Q: The target is a DUF4325 domain-containing protein from Bacteroidota: MKDILLLRKKFGNVTGLRHCSVSDKSGEDFYHEFLNEEFKKSFEKGNVLVVDLDGNRGYSPSFIDESFGNLVYDFNLQNVSKYLEIKSDTFKFWEASIKDVTLPLWEIRRQNKNLPKKTKSHKAWWRFIDNKFEEKVWIECNKQ

The starting design is a 63-residue minibinder: MTERERAEEEDLEEYQRELERIYARWFRLRRRHPGDLDAGAAEDRAHQRAVERYERKLAAYRQ

The two are predicted to dock like this:
Amino acid sequence: MKDILLLRKKFGNVTGLRHCSVSDKSGEDFYHEFLNEEFKKSFEKGNVLVVDLDGNRGYSPSFIDESFGNLVYDFNLQNVSKYLEIKSDTFKFWEASIKDVTLPLWEIRRQNKNLPKKTKSHKAWWRFIDNKFEEKVWIECNKQ
Amino acid sequence: MTERERAEEEDLEEYQRELERIYARWFRLRRRHPGDLDAGAAEDRAHQRAVERYERKLAAYRQ
Repeated sequence: MKDILLLRKKFGNVTGLRHCSVSDKSGEDFYHEFLNEEFKKSFEKGNVLVVDLDGNRGYSPSFIDESFGNLVYDFNLQNVSKYLEIKSDTFKFWEASIKDVTLPLWEIRRQNKNLPKKTKSHKAWWRFIDNKFEEKVWIECNKQ
Repeated sequence: MTERERAEEEDLEEYQRELERIYARWFRLRRRHPGDLDAGAAEDRAHQRAVERYERKLAAYRQ
């Protein structure tokens, strides 16, 4: 069974860049405001989450990389590959590039414990560890 | 099809081709420099400029 997340309905027609510190509606924002929780809900139910990227002006590549890369860091590649599907008919490019580049590169990052950068404080978010979901603030914003 | 509608379609097609070129360059840089998340910053800014240019064209059609 599939659940659907319409990015344009949540984040609008024009999105930002990688981090909250450099733009509004960043990939960091999208991940923490919508994607983390929606993916956790679908994964927990055994449903595939389809993230639909169509209907807006397109995306900066760093927005996409940060948004979907964080999923791999928090849920690992095996689970993300099984429970995430990307729909992007206008720019088919995103279906392949997310699967073949972003996700594998962030798995390497996860295995090396190379923490994602957080440029803003976020509410607690989900990880999947030892076959359990755990919610907390995993990474503090570094304001130095 | 009116002259305005043709111009709008041509602008959209040109915009999409420009985005595809930007995306392909970013993708290539990301693969070449997998540990460097700042690789491709110029491509992010090119995307922003492309969006701004296209939005200005759309605003002009609404006068």

How does it sit on the target?

A: All structures and binding outcomes here are computed, not measured. The binder lays two helices across the target. On its first helix, Tyr23 and Phe27 meet a largely hydrophobic patch including target Pro61, Phe93, Trp94 and Val101, while binder Trp26 rests on target Pro61 and Asp65. On its second, Asp44 and His47 hydrogen-bond to target Ser62 and Ser60, respectively. Salt bridges join binder Arg30 to target Asp65 and binder Glu55 to target Arg57.

Q: Call the best design so far the reference. Which is predicted to bind more tightly, the reference or a G35Y variant?

A: The reference. Gly35, in the binder's loop, has no steady target contact. Tyrosine reaches target Ile108, while binder Glu20 loses target Phe91, but these shifts do not clearly explain the decline.

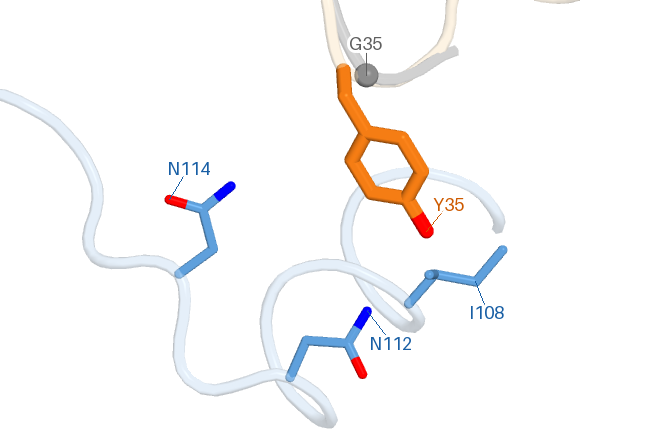
G35Y near target Ile108, Asn112 and Asn114, with the old side chain gray, the new one orange and target residues blue. Dashes in these pictures mark polar contacts in a single prediction; the text follows the consensus of the predictions, so the two can differ.

Q: Is Y23R with W26V likely to strengthen binding?

A: No, predicted binding is far weaker, and the binder shifts. Its Arg23 hydrogen-bonds to target Ser97 but loses tyrosine's bond to the target Tyr59 backbone. Its Val26 keeps target Pro61 but misses Asp65. Either a charge among aromatic rings or the smaller valine could be responsible.

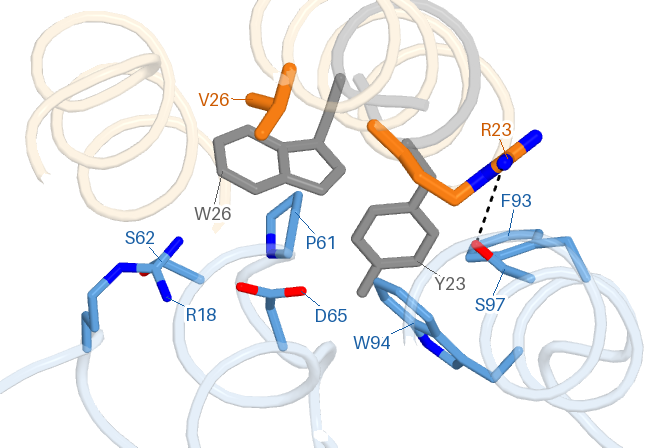
Y23R and W26V with target Pro61, Asp65, Phe93, Trp94 and Ser97.

Q: Would Y15I with Q16M make binding weaker or stronger?

A: Far weaker, by prediction, with no reliable bound structure. In the reference's first helix, Tyr15 hydrogen-bonds to the target Arg57 backbone and Gln16 touches target Phe91. Isoleucine's side chain cannot make that bond, which may contribute.

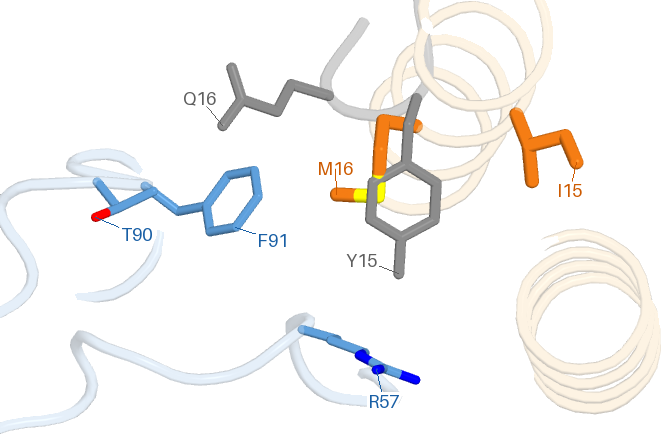
Y15I and Q16M beside target Arg57, Thr90 and Phe91.

Q: Could W26K with L37P weaken the interaction?

A: Yes, a large loss is predicted, and the binder's placement becomes uncertain. The substitutions remove the ring covering target Pro61 and Asp65 and the loop leucine against target Arg18. Proline might also distort the loop.

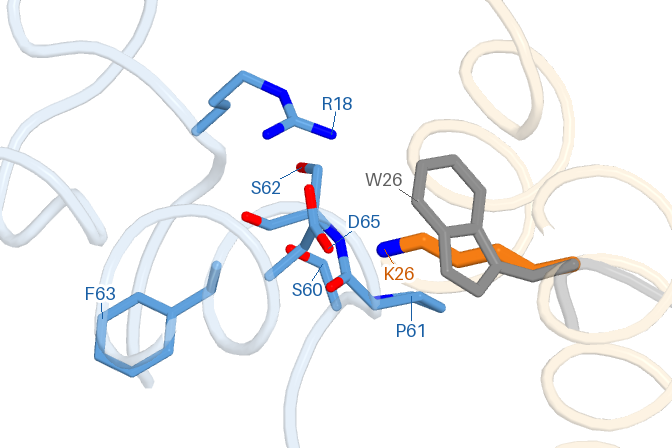
W26K, laid onto the earlier design's pose, near target Arg18, Pro61 and Asp65.

Q: Does E20S with E55M improve the fit at the interface?

A: No, modelled binding worsens greatly, leaving no dependable arrangement to inspect. Binder Glu20 originally touches target Phe91, and binder Glu55 pairs with target Arg57. Uncharged methionine cannot keep that salt bridge, a plausible cost, though the serine may matter too.

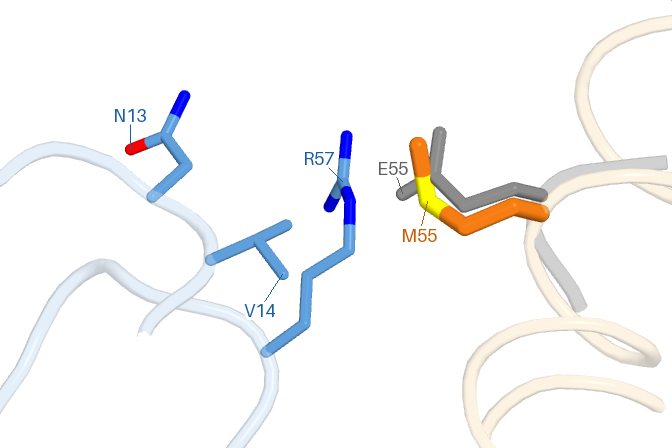
E55M beside target Asn13, Val14 and Arg57.

Q: Compare W26K alone with the reference: which binds more tightly?

A: The reference, by a wide predicted margin. This substitution alone leaves the binder without a convincing position. A flexible lysine apparently cannot replace tryptophan's broad surface against target Pro61 and Asp65, even though its charge might seem to suit the aspartate.

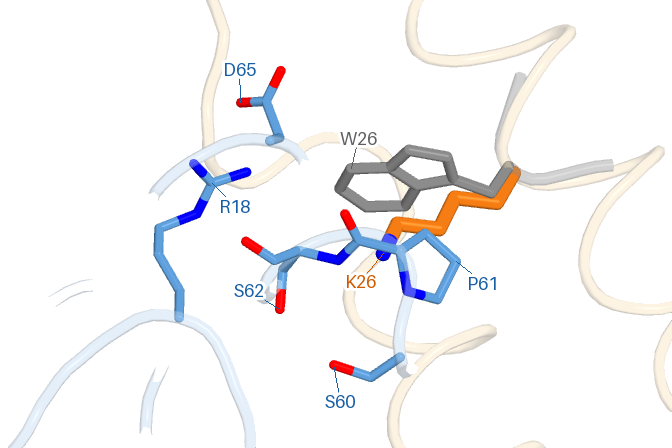
W26K, laid onto the earlier design's pose, with target Pro61, Ser62 and Asp65.

Q: Is R31K with E55R likely to strengthen binding?

A: No, it is predicted to weaken greatly, with no clear docking. In the reference, binder Arg31 touches target Val101. Lysine keeps its charge, whereas E55R puts a positive charge where target Arg57 had a negative partner, so repulsion is a reasonable suspect.

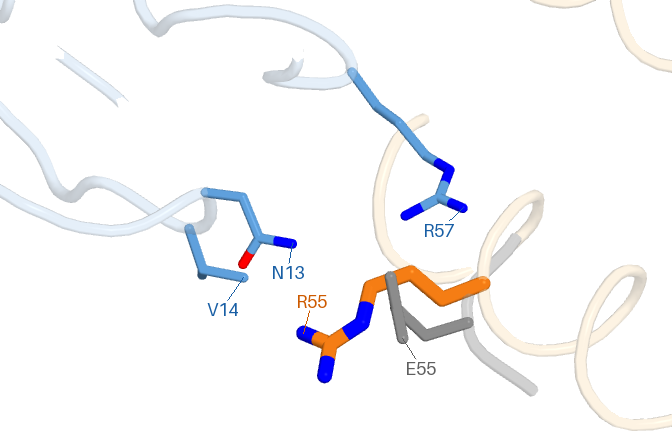
E55R near target Asn13, Val14 and Arg57.

Q: Would A7G, Y23N and H47A together bind more weakly or more strongly?

A: Neither; the predictions are roughly equal. Binder position 7 has no steady contact either way. Binder Asn23 keeps target Phe93 and Trp94 and hydrogen-bonds to Ser97 instead of Tyr59. Binder Ala47 retains only packing on target Ser60. New contacts elsewhere, including binder Leu58 on target Arg57, may offset the losses. The reference stays.

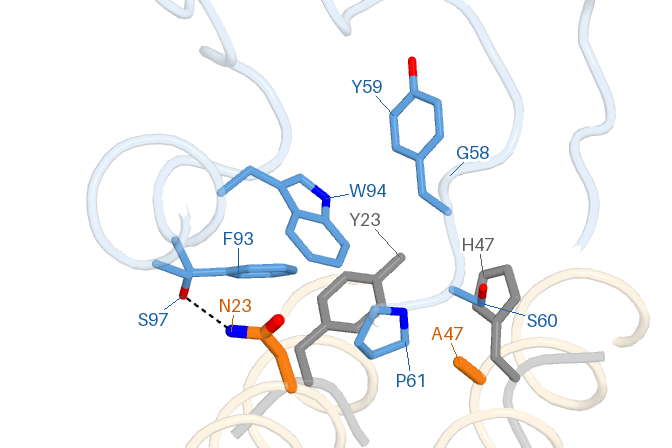
Y23N and H47A with target Tyr59, Ser60, Phe93, Trp94 and Ser97.

Q: Could Q16E, W26H and Q48I weaken the interaction?

A: Yes, the computed loss is large. Binder Glu16 and Ile48 still touch target Phe91 and Leu17, respectively, but binder His26 holds target Pro61 without Asp65. Some packing on target Val101 and Leu105 also goes. The smaller ring may be inadequate, though this round does not isolate it.

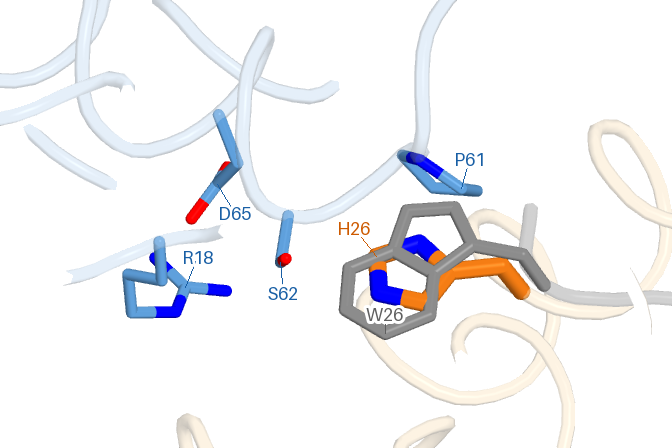
W26H beside target Arg18, Pro61, Ser62 and Asp65.

Q: Do Y23W, F27E and A46L improve complementarity?

A: Yes, predicted binding improves, and all three enter the reference. Binder Trp23 gives up the bond to target Tyr59 but spreads across Ser60, Pro61, Ile64, Phe93, Trp94 and Ser97. Binder Glu27 keeps target Val101 and adds a hydrogen bond to Ser97. Either change could help, while binder Leu46 makes no steady target contact.

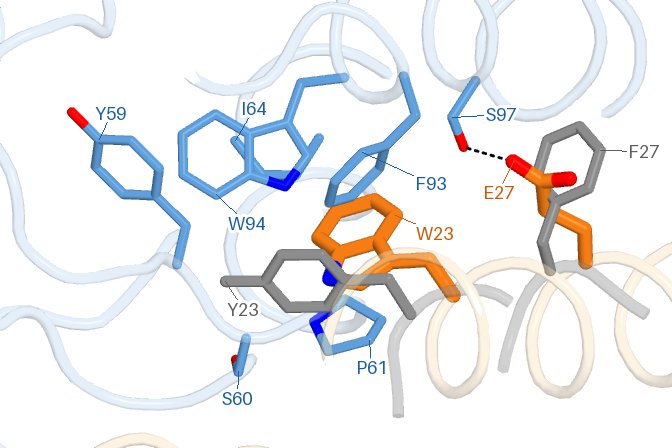
Y23W and F27E with target Pro61, Ile64, Phe93, Trp94 and Ser97.

Q: Which binds more tightly, this new reference or its G35Y variant?

A: They are predicted to be about equivalent, so glycine stays. Tyrosine now reaches from the loop to target Ile108, Arg109 and Asn114 and hydrogen-bonds to Asn112. Glycine does none of this, so added contacts need not bring a benefit.

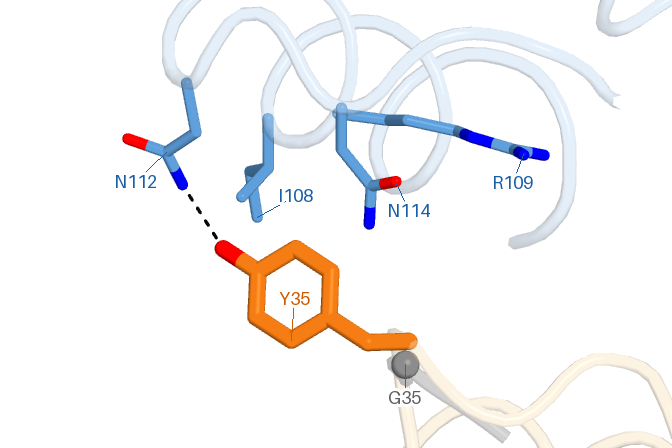
G35Y near target Ile108, Arg109, Asn112 and Asn114.

Q: Are L19F, R30F and L58Y likely to strengthen binding?

A: No, far weaker binding is expected, with no trustworthy placement. R30F removes the salt bridge to target Asp65. The other rings might crowd places where leucines fit, binder position 19 against target Phe91 and Phe93, and position 58 against target Arg57.

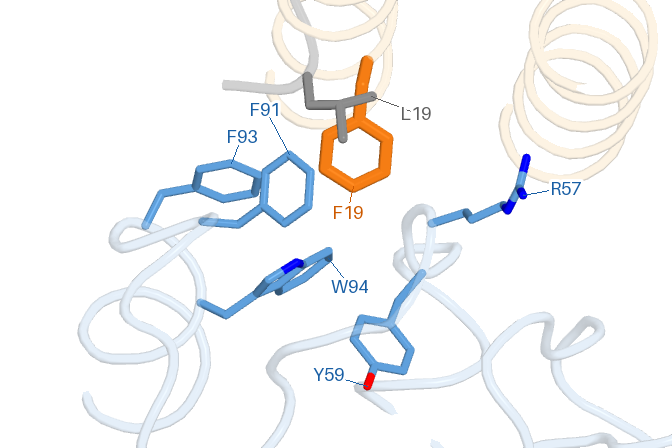
L19F with target Tyr59, Phe91, Phe93 and Trp94.

Q: Would E20K make binding weaker or stronger?

A: Probably neither; it is modelled as about equal and is not kept. Both side chains lie against target Phe93, suggesting that this contact depends on their carbon stems more than their charge.

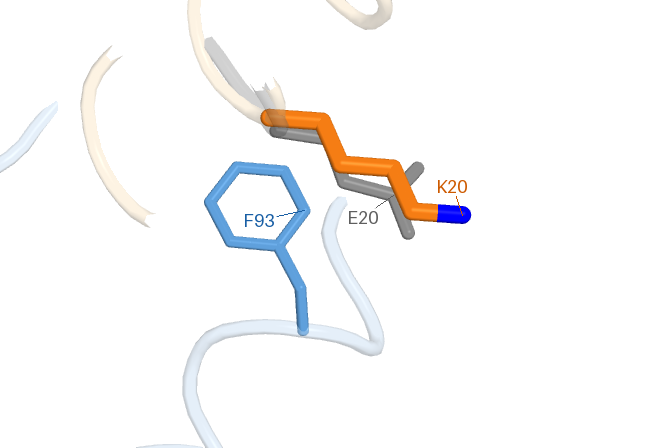
E20K beside target Phe93.

Q: Could W26R, R31Y and D44N weaken the interaction?

A: Yes, severely in the prediction, and the bound arrangement is unresolved. Binder Arg31 only grazes the target in the reference, but Asp44 hydrogen-bonds to target Ser62, and asparagine could disturb that. Losing binder Trp26 is also a likely cause, given W26K.

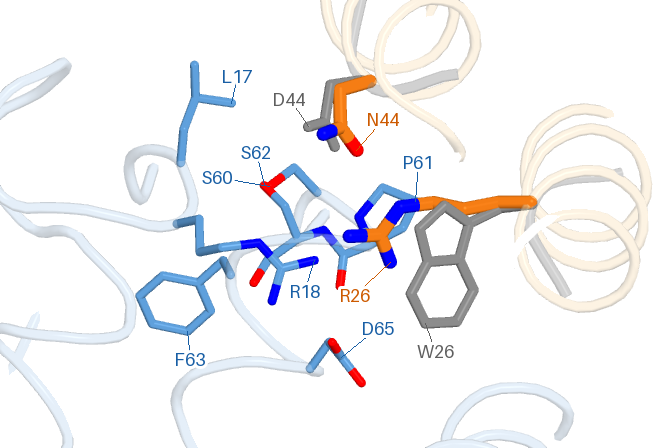
W26R and D44N, laid onto the earlier design's pose, near target Leu17, Pro61, Ser62 and Asp65.

Q: Do W26K, L37P and H47A improve the fit?

A: No, computed binding is far worse, with no credible docking. The replaced side chains meet target Asp65, Arg18 and the stretch from Gly58 to Pro61. W26K was damaging alone in the starting design, so this round says little about the other two.

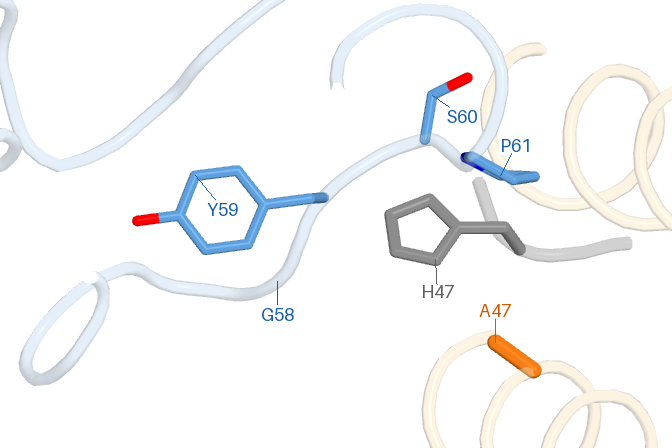
H47A beside target Gly58, Tyr59, Ser60 and Pro61.

Q: Compare Y15H plus W23N with the reference: which binds more tightly?

A: The variant is predicted to, and it becomes the reference. Binder His15 preserves the bond to the target Arg57 backbone and the contact with Phe91. Binder Asn23 covers less than tryptophan but still touches target Phe93 and Trp94, and it hydrogen-bonds to Ser97. That polar match may repay the lost bulk, though the credit cannot be divided between the substitutions.

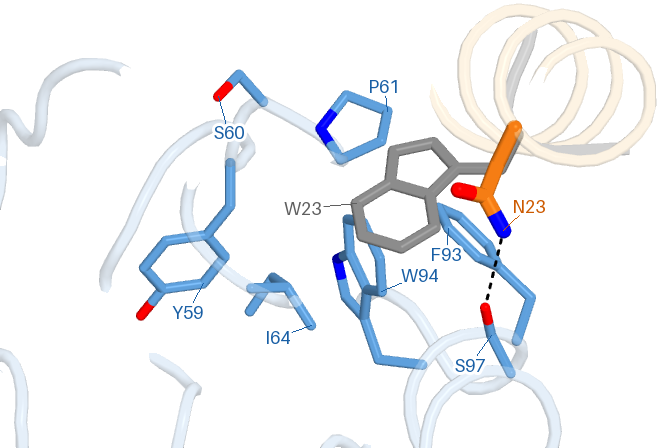
W23N with target Pro61, Ile64, Phe93, Trp94 and Ser97.

Q: Is H47A alone now likely to strengthen binding?

A: Yes, predicted binding improves, and alanine is carried forward. It keeps target Ser60 but gives up histidine's contact with Pro61 and bond to the Tyr59 backbone. Meanwhile, binder Asn23 gains target Pro61 and binder Val51 gains target Val14. A small side chain may let the helices settle better, though apparently only in some settings, since the earlier combination with A7G and Y23N was neutral.

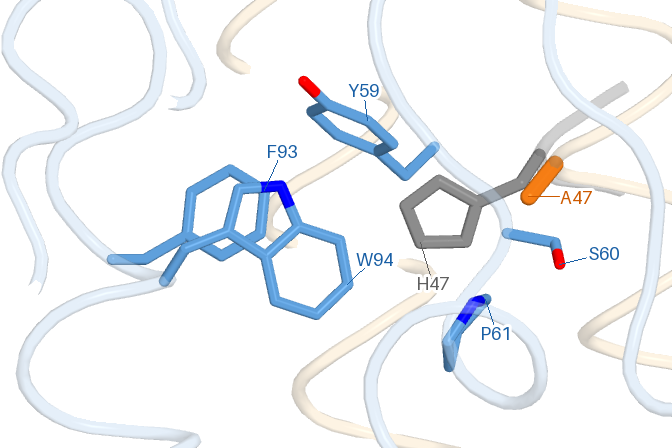
H47A near target Tyr59, Ser60, Pro61, Phe93 and Trp94.

Q: Would L19I, E20D and A47T make binding weaker or stronger?

A: It is predicted to stay about level, so the reference stands. Binder Ile19 keeps target Phe91 and trades Phe93 for Gly58, the shorter binder Asp20 only brushes the target's rings, and binder Thr47 still meets target Ser60. Gains elsewhere, such as binder Trp26 on target Trp94, may balance the losses.

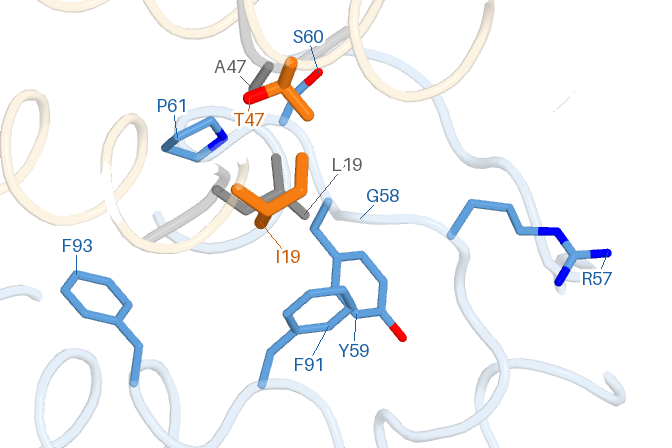
L19I and A47T with target Gly58, Ser60, Phe91 and Phe93.

Q: Could L19K, R30N and R31D weaken the interaction?

A: Yes, a large drop is predicted, and the binder docks differently. Its position 19 leaves target Phe91 and Phe93 for a salt bridge with Asp24. Binder Asn30 meets target Arg57 and Gly58 instead of Asp65, and binder Asp31 pairs with target Arg57. These new contacts apparently cannot replace the original hydrophobic packing and salt bridge.

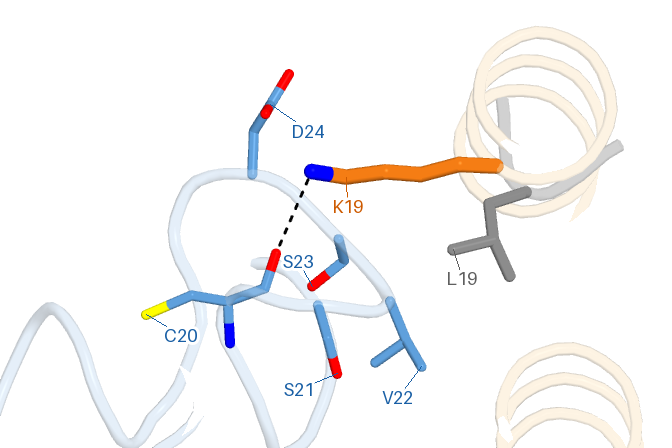
L19K, with the old binder laid onto the new pose, near target Cys20, Ser21, Val22, Ser23 and Asp24.

Q: Which design is best overall?

A: The one carrying Y15H, Y23N, F27E, A46L and H47A, which has a confidently modelled interface and far better predicted binding than the start: MTERERAEEEDLEEHQRELERINARWERLRRRHPGDLDAGAAEDRLAQRAVERYERKLAAYRQ

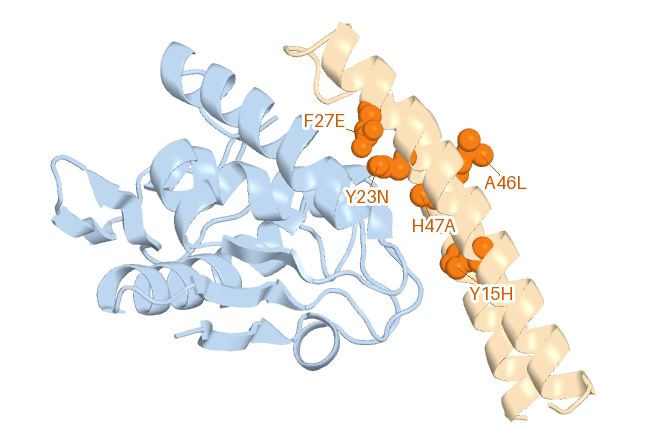
The whole final complex, with the target pale blue, the binder pale orange and side chains that differ from the start as orange spheres.

Q: What does this target want from a binder?

A: The predictions favor a broad aromatic ring at binder position 26, over target Pro61 and Asp65; every variant lacking that tryptophan fares far worse. They also favor an aliphatic side chain at binder position 19 against target Phe91. Nearby, polar binder Asn23 and Glu27 can both hydrogen-bond to target Ser97, though each is supported only in combination. In that setting, a small residue at binder position 47 suits target Ser60.

The favored design also keeps a hydrogen-bonding ring at binder position 15 for the target Arg57 backbone, binder Asp44 on target Ser62, and salt bridges from binder Arg30 and Glu55 to target Asp65 and Arg57. The predictions argue against removing these or putting a charge at binder position 19, although that evidence comes from grouped substitutions. They give no reward for reversing the charge at binder position 20 or for adding contacts with a tyrosine at position 35.